Scientist: The starting design is a nanobody against bacterial shikimate kinase.

Target: MKKTIIISPGCGKTTLSKKYKKLIDIDSLLTKNEKIFLKKHFINGNFEKHLEKEYNILKNKIKNLNDELILLTNHPIQAEKYQLKIIGNYKLSRDNLEKILNDRKKGNDFFHNDITLITWYLNKDSIIFNSFSDLDKIIQKYI

Starting design: DVQLQASGGGSVQAGGSLRLSCVASQNISSFFIMGWYRQVPGSQRERVALIAEDIKLYAGSVEGRFTISRDNAKNSIYLQMNNLKPEDSAVYYCRATSRRNYWGQGTQVTVSS

In silico complex, binder last:
């Protein structure tokens, strides 16, 4: 059974997956064209249809991963969809997330910021961290 | 293309209330995310409230005082603003997201102490 740690977006999953070979960011499994396709359906559809389209793209890619890897996922609904064992659930404090989102304002990126905040809200019952340094220390107990 | 018309701004004493309206030129059920943003001259535009399906999210500075709502039949979203404070003074813009970001022209809110 493949394992997952849930870490809400905007908090450094890509950085962790580059730093630790045992970790793989679920978003890194998508090609550029697949990301564009999913964004189109998310804007024009609903969240459930987006998750269904994502599942159809990723299910075999995730099945083919080495079972020793820990998949970093964005929210509990995503983890449940792929039948992953949740071994941790973390998100950045609301105040620090808002600072990051405000610093990254660009006209084209309001959609990304809104999605990040909605995903953060949907991830309930998580342990709050305040910085990437805190997250890195937490993650070391799983390596 | 989608046009958004914001209205309902005005001047009010601190502690007062205003209700902003935003009417879309097409059926708003096709937008996943709609919301209200505000901007004070010399500052960046900041998020005030979002609505996505049943999810309503607010900036911490307005939580408990502001309520976003959606009426698909009138192609509108609203922002009910209660217990207004001078720091709430800004131009308020509505936003809708589909393939692109659509912005309303803004409505001025001025709160006097």
């Amino acid at each position: 059974m493949k394992k997952t740690i849930i870490i809400s977006p905007g908090c450094g999953k890509t950085t962790l997956s580059k730093k630790y070979k045992k970790l793989i960011d679920i978003d890194s499994l998508l090609t550029k064209n697949e990301k564009i396709f999913l964004k189109k359906h998310f804007i024009n559809g609903n969240f459930e249809k987006h998750l269904e389209k994502e599942y159809n793209i990723l299910k075999n890619k995730i099945k083919n991963l080495n079972d020793e890897l820990i998949l970093l996922t964005n929210h509990p609904i995503q983890a449940e969809k792929y039948q992953l064992k949740i071994i941790g659930n973390y998100k950045l404090s609301r105040d620090n997330l808002e600072k990051i989102l405000n610093d990254r304002k660009k006209g084209n990126d309001f959609f990304h910021n809104d999605i990040t905040l909605i995903t953060w809200y949907l991830n309930k019952d998580s342990i709050i961290f305040n910085s990437f340094s805190d997250l890195d220390k937490i993650i070391q107990k799983y390596i | 293309d989608v046009q958004l018309q914001a209205s309902g701004g005005g001047s009010v004493q601190a502690g007062g209330s205003l209700r902003l309206s935003c009417v879309a030129s097409q059926n708003i059920s096709s937008f996943f995310i709609m919301g209200w943003y505000r901007q004070v001259p010399g500052s960046q535009r900041e998020r005030v409230a979002l609505i996505a399906e049943d999810i309503k999210l607010y900036a911490g500075s307005v939580e408990g005082r502001f309520t976003i709502s959606r009426d698909n039949a009138k192609n509108s979203i609203y922002l009910q603003m209660n217990n207004l404070k001078p720091e709430d003074s800004a131009v308020y813009y509505c936003r809708a997201t589909s393939r692109r970001n659509y912005w309303g022209q803004g409505t001025q809110v001025t709160v006097s102490s």

Numbering runs sequentially along each chain. How does it sit?

Colleague: All structures here are computed, and effects on binding are read from those models rather than measured. The binder lies against a mostly helical surface. Its Phe32 and Ile33 in CDR1, and Ile55 and Leu57 in CDR2, cover hydrophobic side chains. Its Tyr37, Arg47 and Arg95 make polar contacts with the target's Asp114.

Scientist: The first mutant changes binder isoleucine 33 to leucine and leucine 57 to tryptophan. Ile33 touches target Phe111, Asp114 and Ile118; Leu57 touches target Leu117, Ile118 and Tyr121.

Colleague: Computed binding goes down sharply, and no reliable pose emerges. Tryptophan may be too bulky, but either mutation could be responsible.

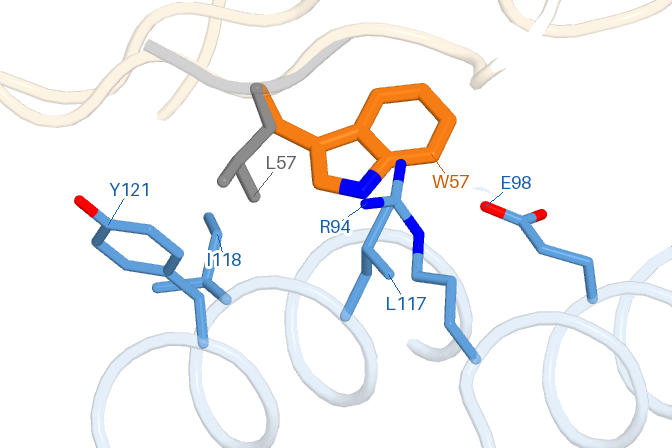
Leucine 57 to tryptophan near target Leu117, Ile118 and Tyr121, with the old side chain gray, the new orange and the target blue. Each close-up shows one of several predicted models, with close polar atoms joined by dashes; only those that persist from model to model count as bonds in the text.

Scientist: What about isoleucine 55 to glycine? Ile55 rests against target Tyr121 and Leu122.

Colleague: The calculation disfavors it and leaves the placement uncertain. Glycine presumably leaves that hydrophobic patch uncovered.

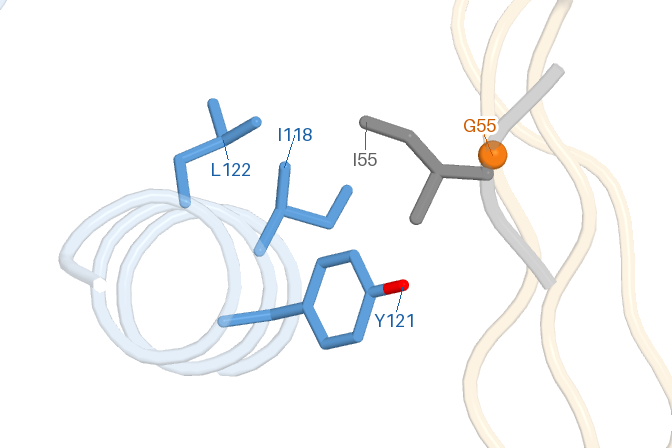
Isoleucine 55 to glycine near target Tyr121 and Leu122.

Scientist: Take phenylalanine 32 to tyrosine, isoleucine 55 to leucine and tyrosine 58 to serine. Phe32 meets target Phe42, Phe47 and Ile115, Ile55 covers the same patch, and Tyr58 has a backbone hydrogen bond to target Arg94.

Colleague: Computed binding goes down. Without a dependable pose, the three effects can't be separated.

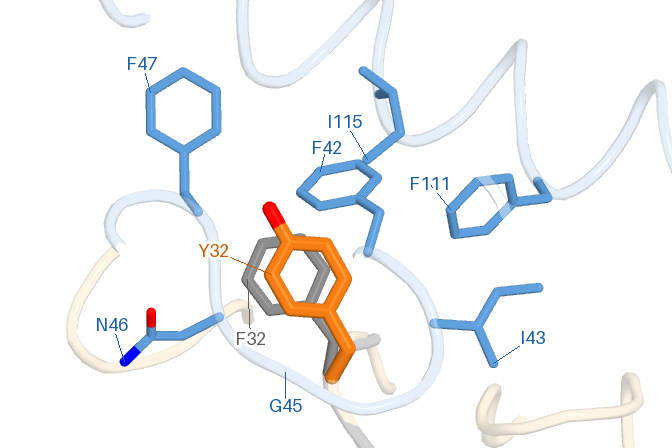
Phenylalanine 32 to tyrosine near target Phe42, Phe47 and Ile115.

Scientist: And isoleucine 33 to leucine alone, where it contacts target Phe111, Asp114 and Ile118?

Colleague: That is disfavored, with no convincing placement. The two residues are equal in size, so shape probably matters here.

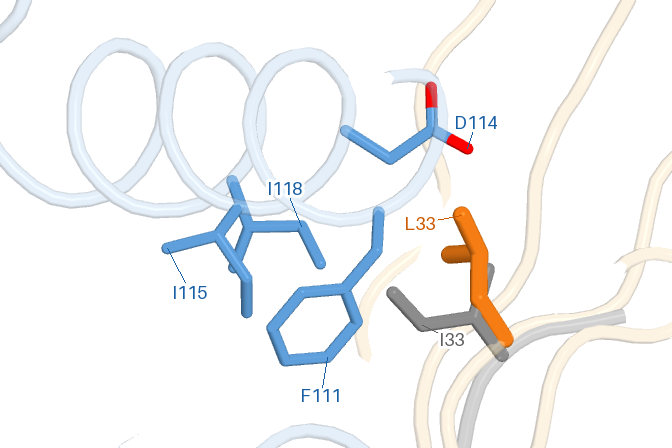
Isoleucine 33 to leucine near target Phe111, Asp114 and Ile118.

Scientist: How about isoleucine 55 to phenylalanine, against target Tyr121 and Leu122?

Colleague: In this setting computed binding goes down. A ring seems plausible beside those residues, and the uncertain model offers no explanation.

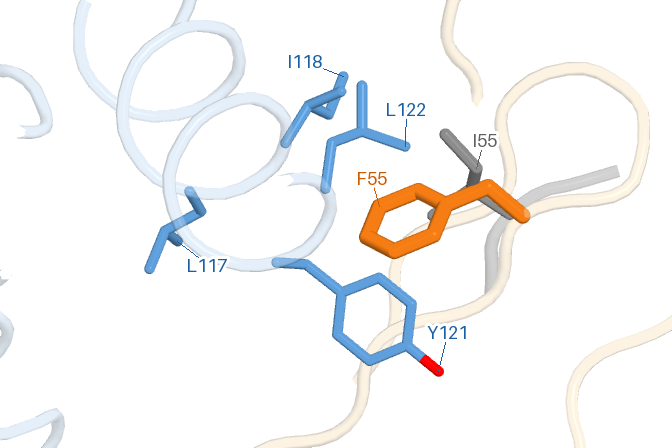
Isoleucine 55 to phenylalanine near target Tyr121 and Leu122.

Scientist: What of tyrosine 58 to arginine, where the backbone bonds to target Arg94?

Colleague: The mutant is disfavored and its pose unresolved. A backbone bond could survive a side-chain swap, so the cause is unclear.

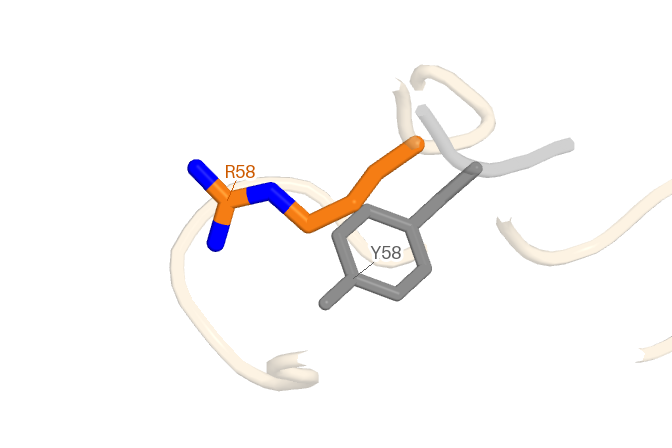
Tyrosine 58 to arginine, with no target residue close enough to draw.

Scientist: Consider serine 30 to histidine, isoleucine 55 to glutamate and leucine 57 to phenylalanine. Ser30 grazes target Ile43, while the other two cover the patch around target Tyr121.

Colleague: Computed binding goes down, with no trustworthy pose. A charge against hydrophobic residues could be costly, though that mutation isn't isolated.

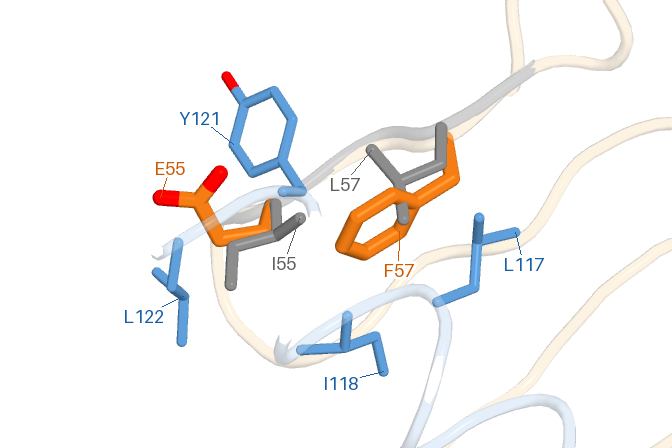
Isoleucine 55 to glutamate and leucine 57 to phenylalanine near target Leu117, Tyr121 and Leu122.

Scientist: What does isoleucine 33 to tyrosine do, beside target Phe111, Asp114 and Ile118?

Colleague: It is favored by the calculation and gives the best design so far. Tyr33 keeps those contacts, reaches target Ile115 and hydrogen-bonds to Asp114. Its ring and hydroxyl likely suit a site that is both hydrophobic and charged. Elsewhere, binder Arg45 gains target Asn108 and Phe110, binder Arg99 gains Asn44, and binder Arg95 loses Phe110.

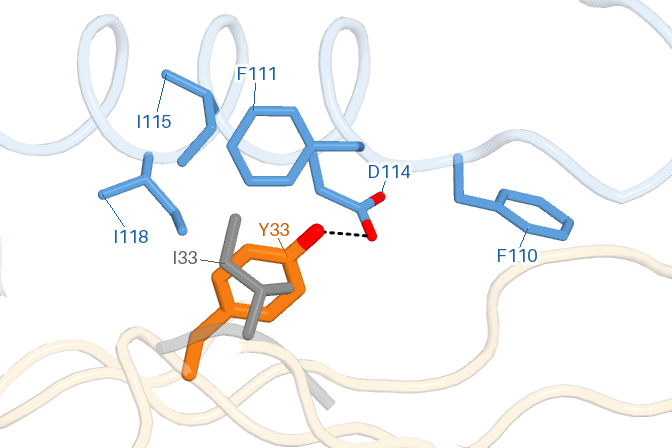
Isoleucine 33 to tyrosine near target Phe111, Asp114, Ile115 and Ile118.

Scientist: From that design, take tyrosine 33 to tryptophan and leucine 50 to phenylalanine. Tyr33 has those contacts, and Leu50, in CDR2, touches target Asp114 and Ile118.

Colleague: The calculation strongly disfavors the pair and can't place it reliably. The hydroxyl is gone, and two larger side chains may crowd one spot.

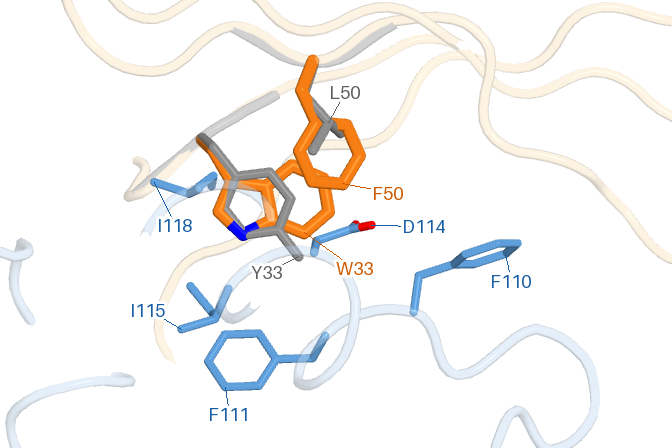
Tyrosine 33 to tryptophan and leucine 50 to phenylalanine near target Asp114 and Ile118.

Scientist: Suppose we have phenylalanine 32 to glutamate, alanine 52 to glutamate and arginine 99 to lysine. Phe32 now meets target Phe42, Gly45 and Asn46, and Ala52 skims target Ile118. Arg99, in CDR3, touches target Asn44 and shares a backbone hydrogen bond with Ile43.

Colleague: Computed binding goes down steeply, and the pose is uncertain. Two acids near hydrophobic surface are plausible culprits, but their individual effects are unknown.

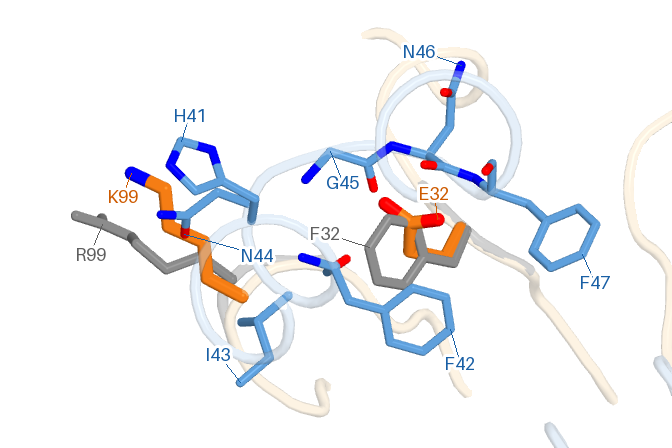
Phenylalanine 32 to glutamate and arginine 99 to lysine near target Phe42, Ile43 and Asn44.

Scientist: And isoleucine 55 to phenylalanine with leucine 57 to isoleucine? Ile55 contacts target Tyr121 and Leu122; Leu57 contacts Leu117, Ile118 and Tyr121.

Colleague: Computed binding goes up, making this the best design so far, with Tyr33 retained. Phe55 adds target Ile118 and Ile57 keeps the same partners, though Tyr33 loses Ile115. Since Phe55 alone was disfavored in the starting design, its fit may depend on Ile57, Tyr33 or both.

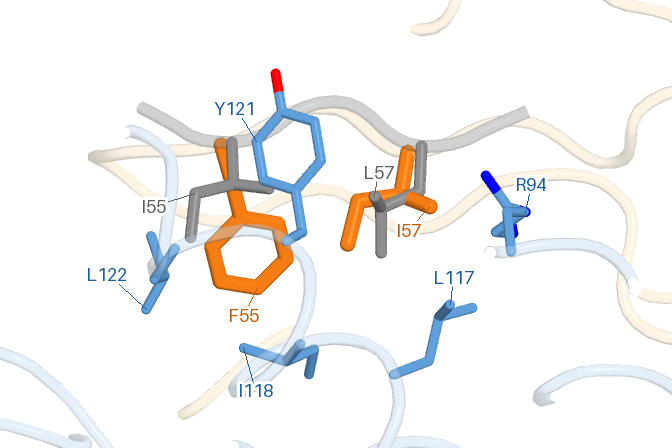
Isoleucine 55 to phenylalanine and leucine 57 to isoleucine near target Ile118, Tyr121 and Leu122.

Scientist: In CDR3, what about threonine 97 to proline, arginine 99 to serine and arginine 100 to asparagine? They touch target Phe111, Asn44 and, faintly, Ile43, respectively.

Colleague: Computed binding is essentially unchanged, so they aren't kept. Pro97 contacts target Ile43 and Phe111, Ser99 brushes Ile43, and Asn100 has no stable partner. Binder Phe32 gains target Ile118, while binder Arg95 loses its salt bridge to Asp114. Gains and losses may cancel.

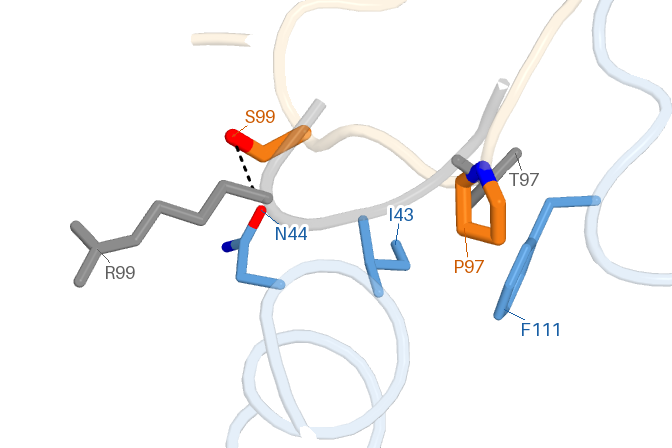
Threonine 97 to proline and arginine 99 to serine near target Ile43, Asn44 and Phe111.

Scientist: What about phenylalanine 32 to arginine? Here Phe32 lies against target Phe42, Phe47 and Ile115.

Colleague: That is heavily disfavored, with no credible pose. This hydrophobic cluster probably accommodates polar groups poorly, consistent with the earlier mutants carrying glutamate or tyrosine there.

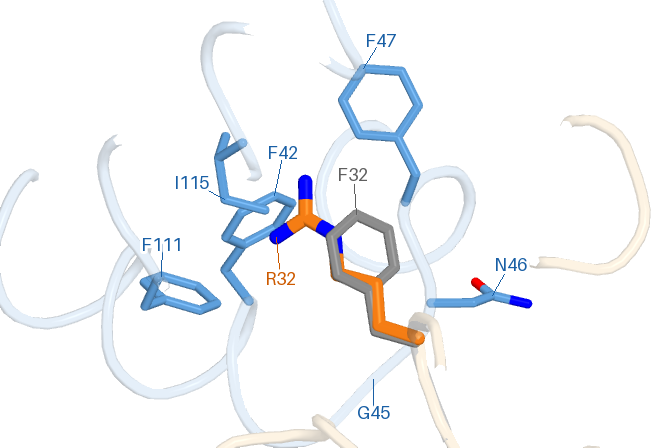
Phenylalanine 32 to arginine near target Phe42, Phe47 and Ile115.

Scientist: And serine 98 to asparagine with arginine 99 to lysine? Ser98 grazes target Ile43 and Asn44, and Arg99 contacts Asn44.

Colleague: Computed binding holds about level, and neither is kept. Asn98 just reaches target Ile43, and Lys99 preserves the Asn44 contact. This edge seems tolerant of similar residues.

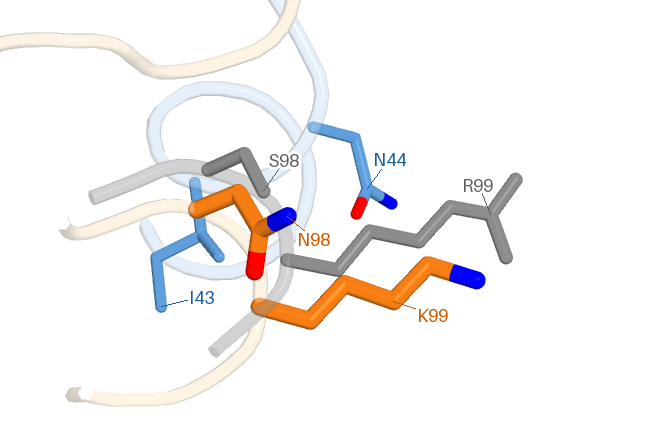
Serine 98 to asparagine and arginine 99 to lysine near target Ile43 and Asn44.

Scientist: Take lysine 56 to arginine, threonine 97 to proline and arginine 99 to serine. Lys56, in CDR2, skims target Tyr121, Thr97 touches Phe111, and Arg99 touches Asn44.

Colleague: The calculation favors this mutant, and all three are kept. Arg56 still only skims target Tyr121, Pro97 holds Phe111, and Ser99 brushes Ile43. Binder Phe32 gains target Ile118 and Tyr33 regains Ile115, while binder Arg45 loses Asn108 and Arg95 loses its salt bridge. Pro97 and Ser99 made no net difference alongside Asn100, so adding Arg56 or retaining Arg100 may matter, but the contacts don't show why.

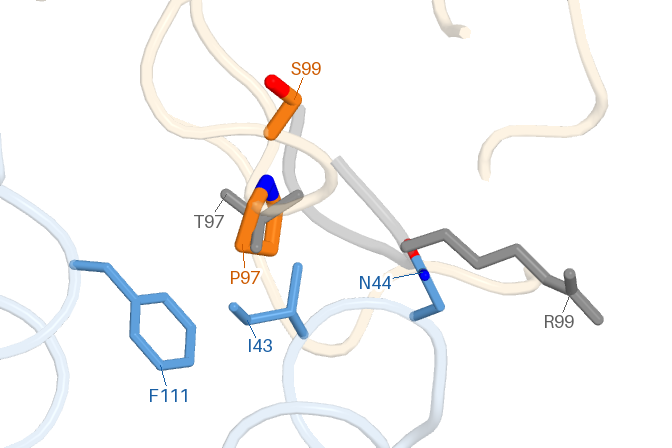
Threonine 97 to proline and arginine 99 to serine near target Ile43, Asn44 and Phe111.

Scientist: Which design is best overall?

Colleague: That last one, carrying Tyr33, Phe55, Arg56, Ile57, Pro97 and Ser99. Its computed binding is far above the start's, and its interface is confidently modelled.

Final design: DVQLQASGGGSVQAGGSLRLSCVASQNISSFFYMGWYRQVPGSQRERVALIAEDFRIYAGSVEGRFTISRDNAKNSIYLQMNNLKPEDSAVYYCRAPSSRNYWGQGTQVTVSS

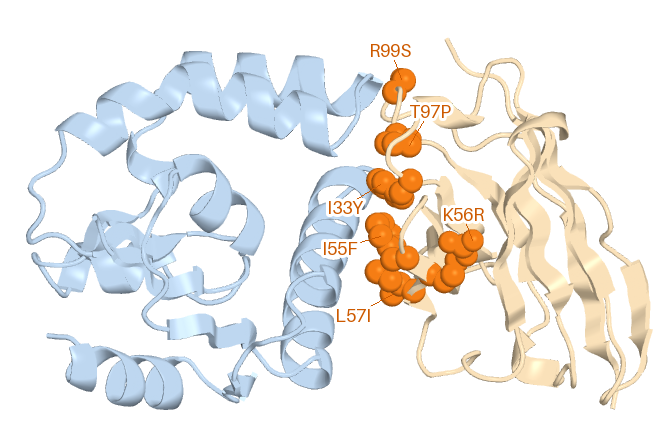
The final complex, target pale blue and binder pale orange, with side chains that differ from the start as orange spheres.

Scientist: So what does this target want from a binder?

Colleague: The predictions favor well-fitted hydrophobic cover with polar partners for the target's Asp114. At binder position 32, that means phenylalanine against target Phe42, Phe47, Ile115 and Ile118. At 33, it means tyrosine, whose ring meets the helix while its hydroxyl can bond to Asp114. Binder Phe55 and Ile57 together cover target Leu117, Ile118, Tyr121 and Leu122, and Pro97 sits against Phe111.

The framework contributes too, although these positions were never varied. Binder Tyr37, Arg45 and Trp103 contact target Phe110, Tyr37 hydrogen-bonds to Asp114, and Arg47 forms salt bridges with target Glu98 and Asp114.

The predictions argue against a charge at binder position 32, leucine at 33, glycine at 55 and arginine at 58. Large rings at 50 and 57, and tryptophan at 33, are suspect only from combined mutations. Binder positions 98 to 100 look more forgiving, and Phe55 shows that a residue disfavored in one setting can belong to a favored combination in another.